Shaping a nanobody against a Sulfuracidifex DNA-binding protein

The target is a DNA-binding protein from Sulfuracidifex, and the sequence used may be just one domain of it.

Target sequence: MDKIILDTAGFLAGIENAFPRVYTTAEVISEVKDSSSLMNLNMAISSGKVIVFKPKESSVKEALSYASKVKDYSLSKTDISILALALELKPCVVFTDDFSLQNVLKIAEIDYRSVKVNRKINEIREFYYKCESCGKTYSKYIEKCNICGSRVIKTRRNNH

The site combines a strand, running from Val50 to Phe53 and followed by Lys54, with helical residues including Ala26, Ile29, Asn42, Ile45 and Ser46. The binder is a 125-residue nanobody.

Starting sequence: QVQLVESGGGSVQAGGSLRLSCAASGSTFRDYSTGWFRQAPGKEREGVAALGILGINTYYANSVKGRFTVSLDNAKNTVYLQMNSLKPEDTALYYCAAVGVQGGGMLSPSLYDYWGQGTQVTVSA

Predicted starting complex, target first:
Amino acid sequence: MDKIILDTAGFLAGIENAFPRVYTTAEVISEVKDSSSLMNLNMAISSGKVIVFKPKESSVKEALSYASKVKDYSLSKTDISILALALELKPCVVFTDDFSLQNVLKIAEIDYRSVKVNRKINEIREFYYKCESCGKTYSKYIEKCNICGSRVIKTRRNNH
Amino acid sequence: QVQLVESGGGSVQAGGSLRLSCAASGSTFRDYSTGWFRQAPGKEREGVAALGILGINTYYANSVKGRFTVSLDNAKNTVYLQMNSLKPEDTALYYCAAVGVQGGGMLSPSLYDYWGQGTQVTVSA
């Protein structure tokens, strides 16, 4: 239900792979320089998984007002664009590790999540371990199944 | 906020080429998705070609693929539609449109917020 908004770090960490649809700004896209991340991003944009916005000028003005109220001048143009988009798309969740952006999001009453924490969650969700004999599943590798003693194999999760 | 002006329309014989231009004022095309649409008499407006934000992705209707090319000249703040191997079926009023989003449905007229007035292209048999 809530729209998922990613900053640059979210795309460098591949967070878009954990969701069917994510939103971001043209400013964020412009910051992605790594060829591997850019290739993944272009594919996700082409498929419609990543929706790119240029925030409205009124939303950018509102975002600058919030930044001014907290007297936090470390927010980049890209950070302001993310806050502006969040103001347009409420209810939403912003993925960012930037503490300055998190503080302004909190004051604007916009939900946010850590990229580093959710990167680990995303990696766990892509794979799990399954006993090849009895089918018991595990979140961590173990050499032998606790139920039947058979081998446990790494299995790819199919639900995106 | 964004004003779009098309130019380059005209009459040409089948097999010929035309280049349509769409100039923007009030903002930079680089930050917008741009679409070319056309409407022939008695038909619905249809998407022809589109260019995503930052000029990264292009989209083409099957009927024009291989014949038409969309491009962006950042220095001139102008989007072009190069139309080659023109057919009488390409006769239509051609519109330039822009929107501050890139996602699914880039050839759908309903996605777009800003529109030009259109330029007529007529292709004789």

All structures and binding outcomes here are computer predictions, not measurements. Residues are numbered sequentially along each chain, without an antibody scheme.

At the start, the binder's CDR1 loop meets the target's Lys54, CDR2 lies mainly against the helices, and CDR3 pairs with the strand through backbone hydrogen bonds. Each round mutates the best binder so far, called the parent.

Problem 1. Glycine 100, in CDR3, makes a backbone-to-backbone hydrogen bond with the target's Lys54. Does mutating glycine 100 to asparagine reduce affinity?

Solution. No, predicted affinity rises greatly, and this variant becomes the parent. Asn100 keeps that bond and adds one from its side chain to the Lys54 backbone. This extra anchor probably outweighs the packing lost between the binder's Ile53 and Ile56 and the target's Ala26 and Asn42, respectively.

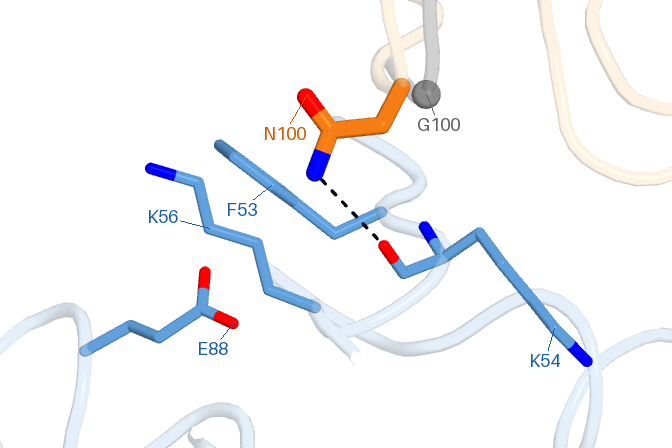
Glycine 100 to asparagine near the target's Phe53 and Lys54, with the old residue gray, the new one orange and target residues blue. Throughout, dashed lines are the polar contacts of just the one model drawn; the text goes by what most predictions agree on, which may be fewer bonds.

Problem 2. Asn100 now holds the target's Lys54 backbone through both main chain and side chain. Does mutating asparagine 100 to glutamine compromise recognition?

Solution. Yes, predicted recognition suffers badly, and the parent stays. No reliable binding arrangement emerges. Glutamine offers the same amide one carbon farther out, so reach and geometry seem to matter here.

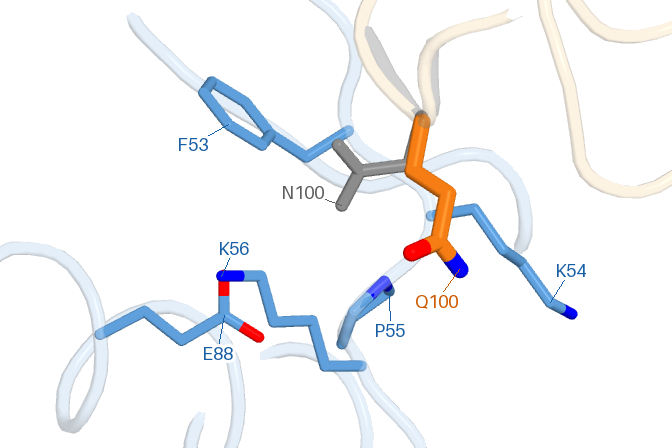
Asparagine 100 to glutamine, overlaid on the parent's pose near the target's Phe53, Lys54 and Lys56.

Problem 3. Ile56, in CDR2, has no stable contact, while Gln102, in CDR3, rests on the target's Ile45 and pairs with the Val52 backbone. A colleague thinks that mutating isoleucine 56 to leucine and glutamine 102 to valine weakens binding. Is that so?

Solution. No, predicted binding is stronger, and both mutations are carried forward. Leu56 grazes the target's Ile29, Asn42 and Ile45. Val102 keeps glutamine's contacts and also packs against Val52. A compact, strand-favoring valine may suit this spot, but the round cannot separate the two effects.

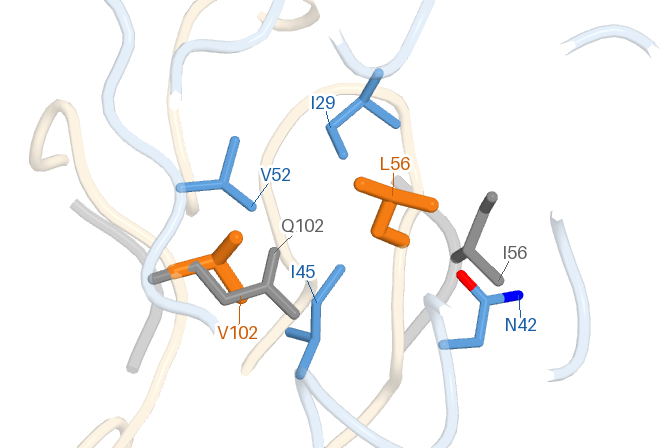
Isoleucine 56 to leucine and glutamine 102 to valine, with the target's Ile29, Asn42, Ile45 and Val52.

Problem 4. Leu56 grazes the target's helices, and Val102 packs against its Ile45 and Val52. Is it correct that mutating leucine 56 to isoleucine and valine 102 to leucine outperforms the parent?

Solution. No, the variant is predicted to underperform and is dropped. Ile56 makes the same faint contacts. Leu102 keeps Ile45 and the backbone bond but loses the packing on Val52, which casts suspicion on position 102 without proving it responsible.

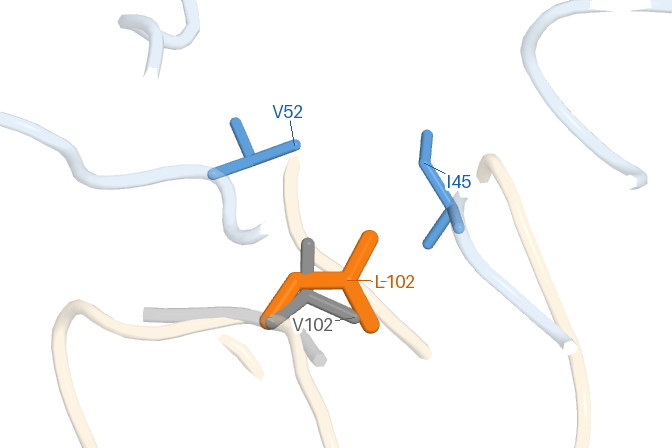
Valine 102 to leucine beside the target's Ile45 and Val52.

Problem 5. Gly103, in CDR3, lightly brushes the target's Ile45, Val50 and Ile51. If glycine 103 were mutated to threonine, would the variant beat the parent?

Solution. Probably not; it is predicted to fall short, so glycine stays. Thr103 packs against Ile51, but the loop may need glycine's flexibility or small size more than that contact.

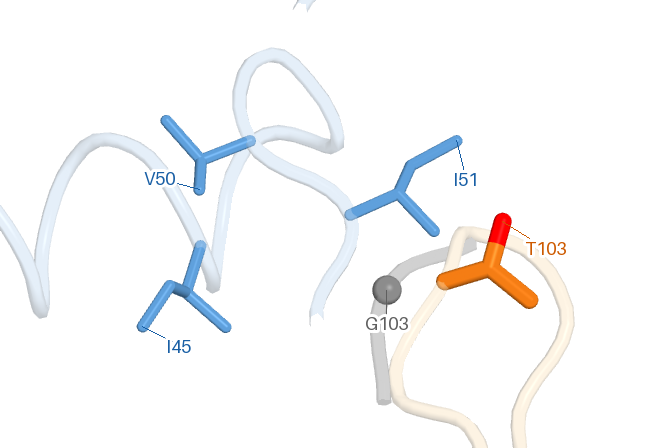
Glycine 103 to threonine near the target's Ile45, Val50 and Ile51.

Problem 6. In CDR2, Ile53 leans on the target's Phe53, and Tyr59 just reaches its Ile45. With isoleucine 53 mutated to threonine and tyrosine 59 to glycine, can the variant out-bind the parent?

Solution. No, it falls far short in the prediction and is discarded. No dependable pose is found. Both mutations remove nonpolar surface, and either or both could be to blame.

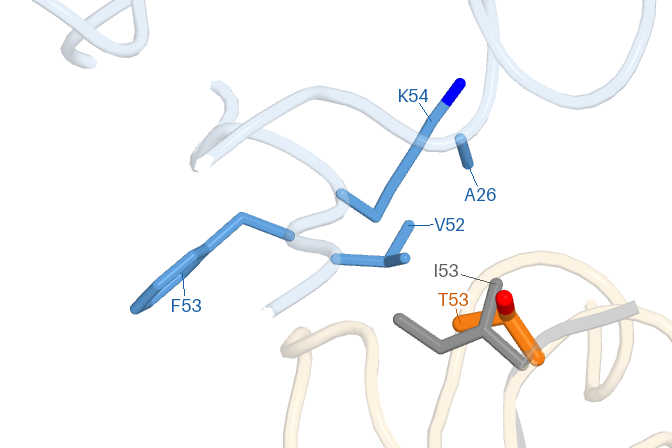
Isoleucine 53 to threonine, overlaid on the parent's pose near the target's Ala26, Val52 and Phe53.

Problem 7. Val102 packs against the target's Ile45 and Val52 and pairs with the Val52 backbone. Does mutating valine 102 to aspartate reduce affinity?

Solution. No, predicted affinity rises, giving a new parent. Asp102 keeps Ile45 and the backbone bond but gives up packing on Val52. In CDR2, Ile53 gains packing on the target's Val52, Asn57 on Asn42 and Tyr59 on Ser46, while Asn57 loses its hydrogen bond to Ser46. Aspartate forms no salt bridge, so the benefit may come from this resettling.

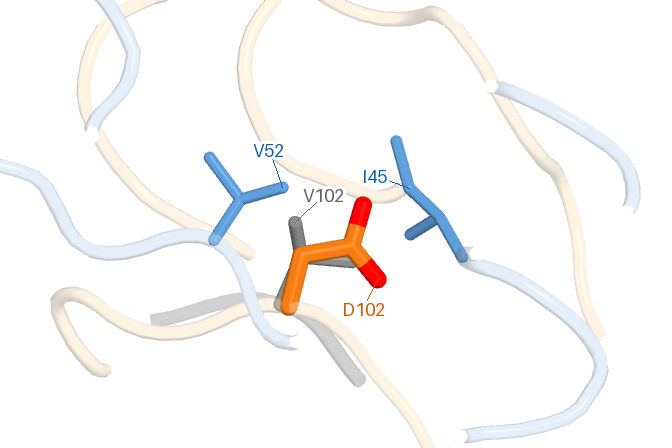
Valine 102 to aspartate beside the target's Ile45 and Val52.

Problem 8. Asp31, in CDR1, rests against the target's Lys54, whose backbone Asn100 holds. Does mutating aspartate 31 to leucine and asparagine 100 to arginine compromise recognition?

Solution. Yes, predicted recognition is poorer, and neither mutation is kept. Leu31 still touches Lys54. Arg100 preserves the hydrogen bonds and forms a salt bridge with the target's Glu88, but also presses against its positively charged Lys56. That repulsion, or the loss of an acid beside Lys54, could explain the decline.

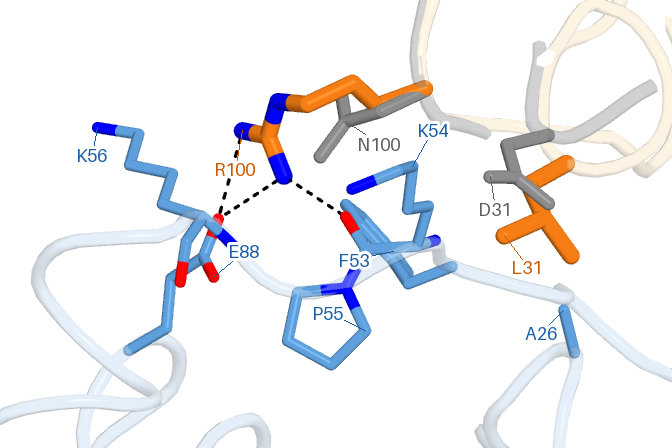
Aspartate 31 to leucine and asparagine 100 to arginine, with the target's Lys54, Lys56 and Glu88.

Problem 9. Leu56 now packs against the target's Asn42. A colleague expects that mutating leucine 56 to glutamate weakens binding. Do you agree?

Solution. Yes, predicted binding is far weaker, and leucine stays. The variant finds no convincing pose. The target's nearby Ile29, Leu38 and Ile45 are nonpolar, so a carboxylate would probably lose water without gaining a charged partner.

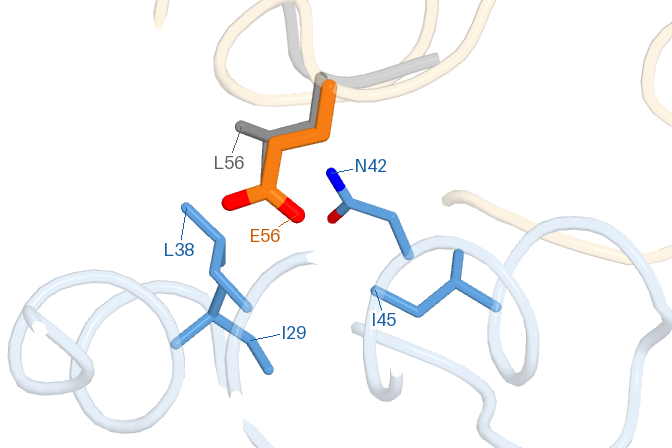
Leucine 56 to glutamate, overlaid on the parent's pose near the target's Ile29, Leu38, Asn42 and Ile45.

Problem 10. Leu56 still rests on the target's Asn42. Is it correct that mutating leucine 56 to isoleucine outperforms the parent?

Solution. No, predicted performance is on par, and the parent stands. Ile56 makes the same contact. This indifference hints that position 102 drove rounds 3 and 4, although the parents there were different.

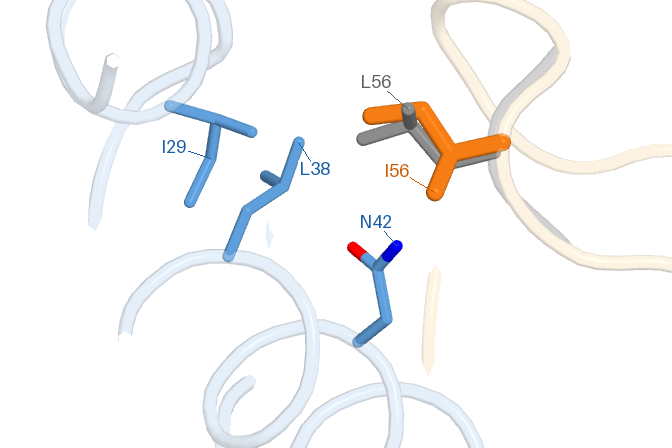
Leucine 56 to isoleucine near the target's Ile29, Leu38 and Asn42.

Problem 11. Asp31 lies against the target's Lys54. If aspartate 31 were mutated to glutamate, would the variant beat the parent?

Solution. Probably not; they are predicted to be even, so aspartate remains. Glu31 keeps the packing and forms a salt bridge with Lys54. Such bridges often add little when water competes for the charges, which may be the case here.

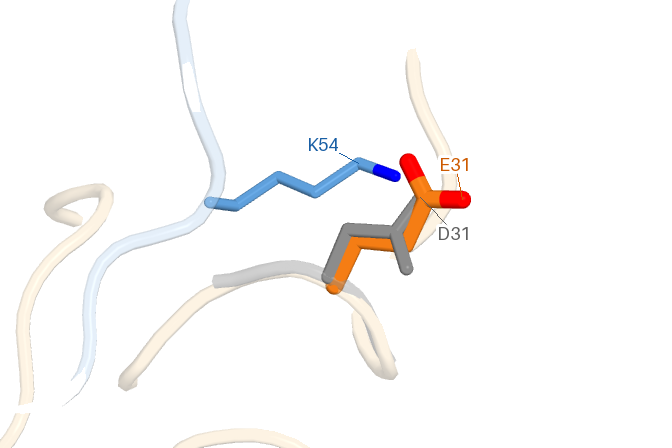
Aspartate 31 to glutamate beside the target's Lys54.

Problem 12. Asn100 hydrogen-bonds to the target's Lys54 backbone through main chain and side chain. With asparagine 100 mutated to glutamate, can the variant out-bind the parent?

Solution. No, it is predicted to fall far short and is set aside. Glu100 keeps the main-chain bond and packs against Lys54, but the side-chain bond disappears, as does the binder's Ile53 contact with the target's Phe53. Glutamate cannot donate a side-chain hydrogen bond, and the glutamine result suggests it is also too long.

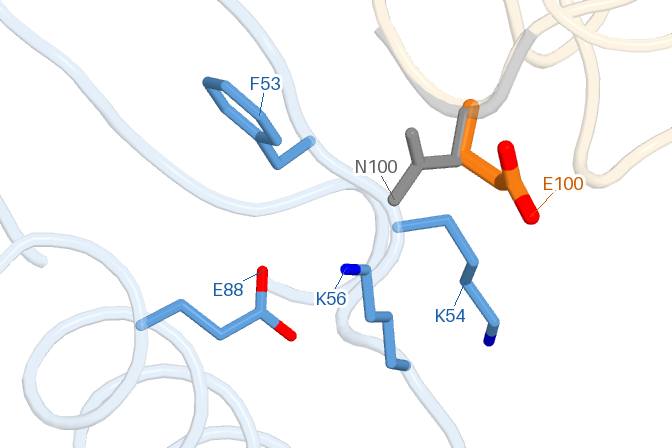
Asparagine 100 to glutamate near the target's Phe53, Lys54, Lys56 and Glu88.

Problem 13. Leu56 packs only against the target's Asn42. Does mutating leucine 56 to phenylalanine reduce affinity?

Solution. No, predicted affinity is about the same, and the parent is retained. Phe56 spreads over the target's Ile29, Leu38, Leu41, Asn42 and Ile45, while the binder's Asn57 gains hydrogen bonds to Asn42 and Ser46. These contacts do not explain the tie, though the position evidently tolerates varied hydrophobic shapes.

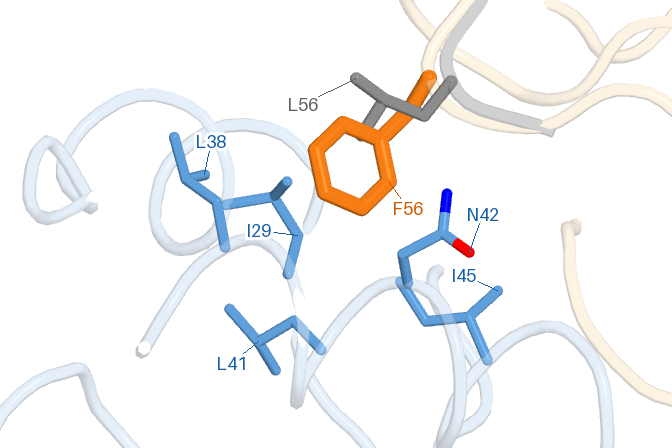
Leucine 56 to phenylalanine with the target's Ile29, Leu38, Leu41, Asn42 and Ile45.

Problem 14. Asp102 touches the target's Ile45 and pairs with its Val52 backbone. Does mutating aspartate 102 to leucine compromise recognition?

Solution. Yes, predicted recognition is much poorer, so aspartate stays. Leu102 makes the same contacts, but CDR2 partly reverses the changes of round 7. Asn57 regains its bond to the target's Ser46 and stops packing on Asn42, and Tyr59 leaves Ser46. The bulkier leucine may disturb how the loops sit together.

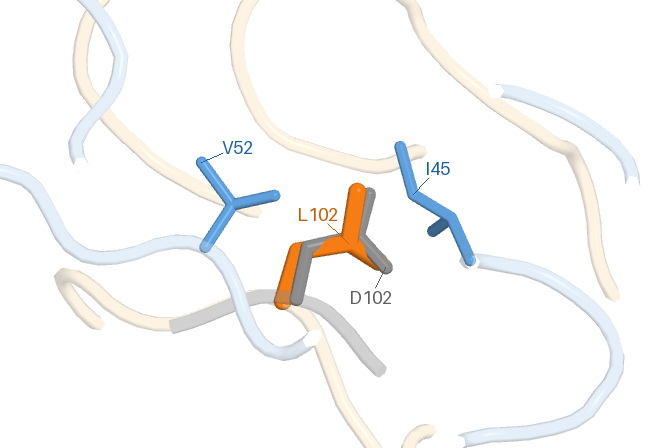
Aspartate 102 to leucine beside the target's Ile45 and Val52.

Problem 15. Ile53 packs against the target's Val52 and Phe53. A colleague thinks that mutating isoleucine 53 to threonine, on its own, weakens binding. What is your opinion?

Solution. The prediction agrees: binding is far weaker, and the mutation is rejected. Thr53 touches the target's Ala26 and Val52 but loses Phe53, while the binder's Leu54 picks up the target's Ser30. Threonine is probably too small and polar for this patch, and may account for much of the loss in round 6.

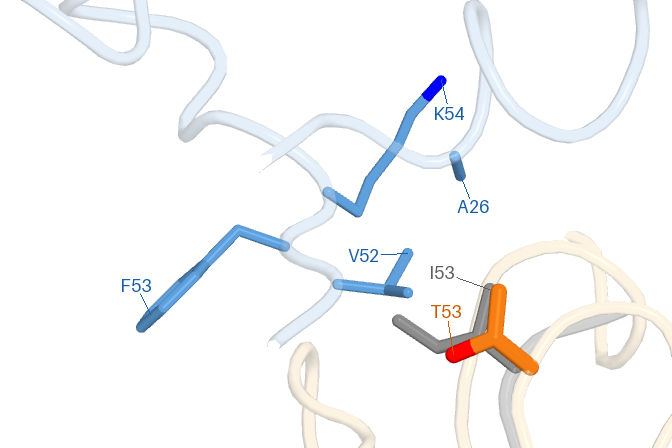
Isoleucine 53 to threonine near the target's Ala26, Val52 and Phe53.

Problem 16. Gly104, in CDR3, skims the target's Ile45, Gly48 and Ile51. Is it correct that mutating glycine 104 to arginine outperforms the parent?

Solution. No, the two are predicted to be comparable, and glycine is kept. Arg104 packs against Ile51 without forming a salt bridge. There seems to be room for a long side chain here, but little reward.

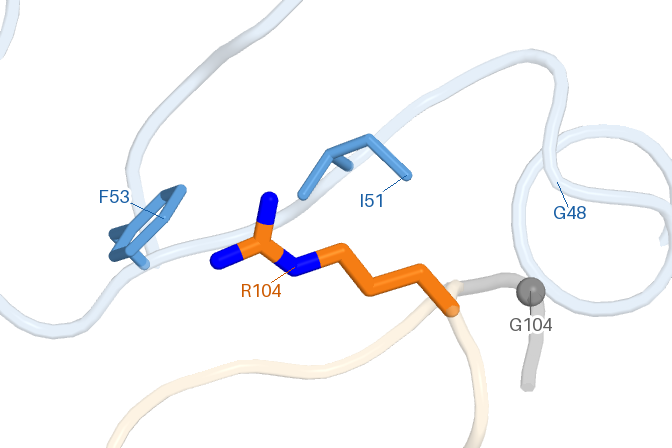
Glycine 104 to arginine near the target's Gly48, Ile51 and Phe53.

Problem 17. Ile53 sits against the target's Val52 and Phe53. If isoleucine 53 were mutated to leucine, would the variant beat the parent?

Solution. Most likely, yes; predicted binding improves, and leucine is adopted. Leu53 touches the same residues, so the contacts alone do not explain the gain. Leucine stays hydrophobic but branches farther from the backbone, which may give a closer fit.

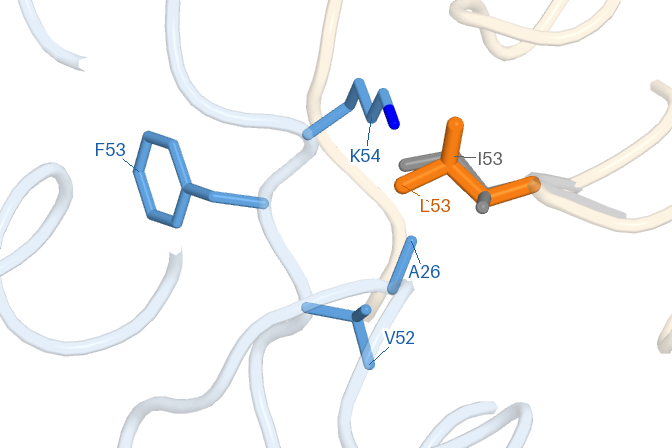
Isoleucine 53 to leucine near the target's Ala26, Val52 and Phe53.

This variant is the best overall. It differs from the start by Leu53, Leu56, Asn100 and Asp102, has a confidently modelled interface, and is predicted to bind far better.

Final sequence: QVQLVESGGGSVQAGGSLRLSCAASGSTFRDYSTGWFRQAPGKEREGVAALGLLGLNTYYANSVKGRFTVSLDNAKNTVYLQMNSLKPEDTALYYCAAVNVDGGGMLSPSLYDYWGQGTQVTVSA

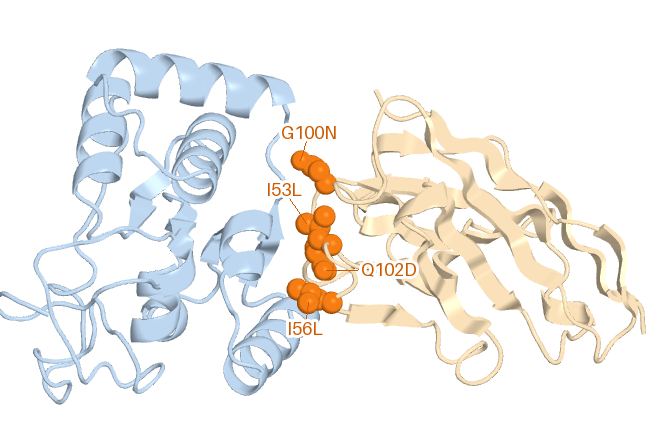
The final complex, with the target pale blue, the binder pale orange and the side chains that differ from the start as orange spheres.

The predictions favor a binder whose CDR3 pairs with the backbone of the target's Val52 and Lys54, with Val101 resting on the target's Phe53. Binder position 100 does best with asparagine, a short hydrogen-bond donor, and poorly with glutamine or glutamate. Position 102 prefers aspartate to valine, and leucine is best avoided. Glycine is favored over threonine at 103, while 104 tolerates arginine.

In CDR2, the predictions favor a hydrophobic side chain at 53 to cover the target's Val52 and Phe53, with leucine ahead of isoleucine and threonine far behind. Position 56 accepts leucine, isoleucine or phenylalanine, but not glutamate. The binder's Leu54, Asn57 and Tyr59 complete the contact with the helices, though none is tested alone, and either acid serves at CDR1 position 31 beside the target's Lys54. Extra contacts do not by themselves improve predicted binding; side-chain length, shape and polarity at positions 53, 100 and 102 appear to matter more.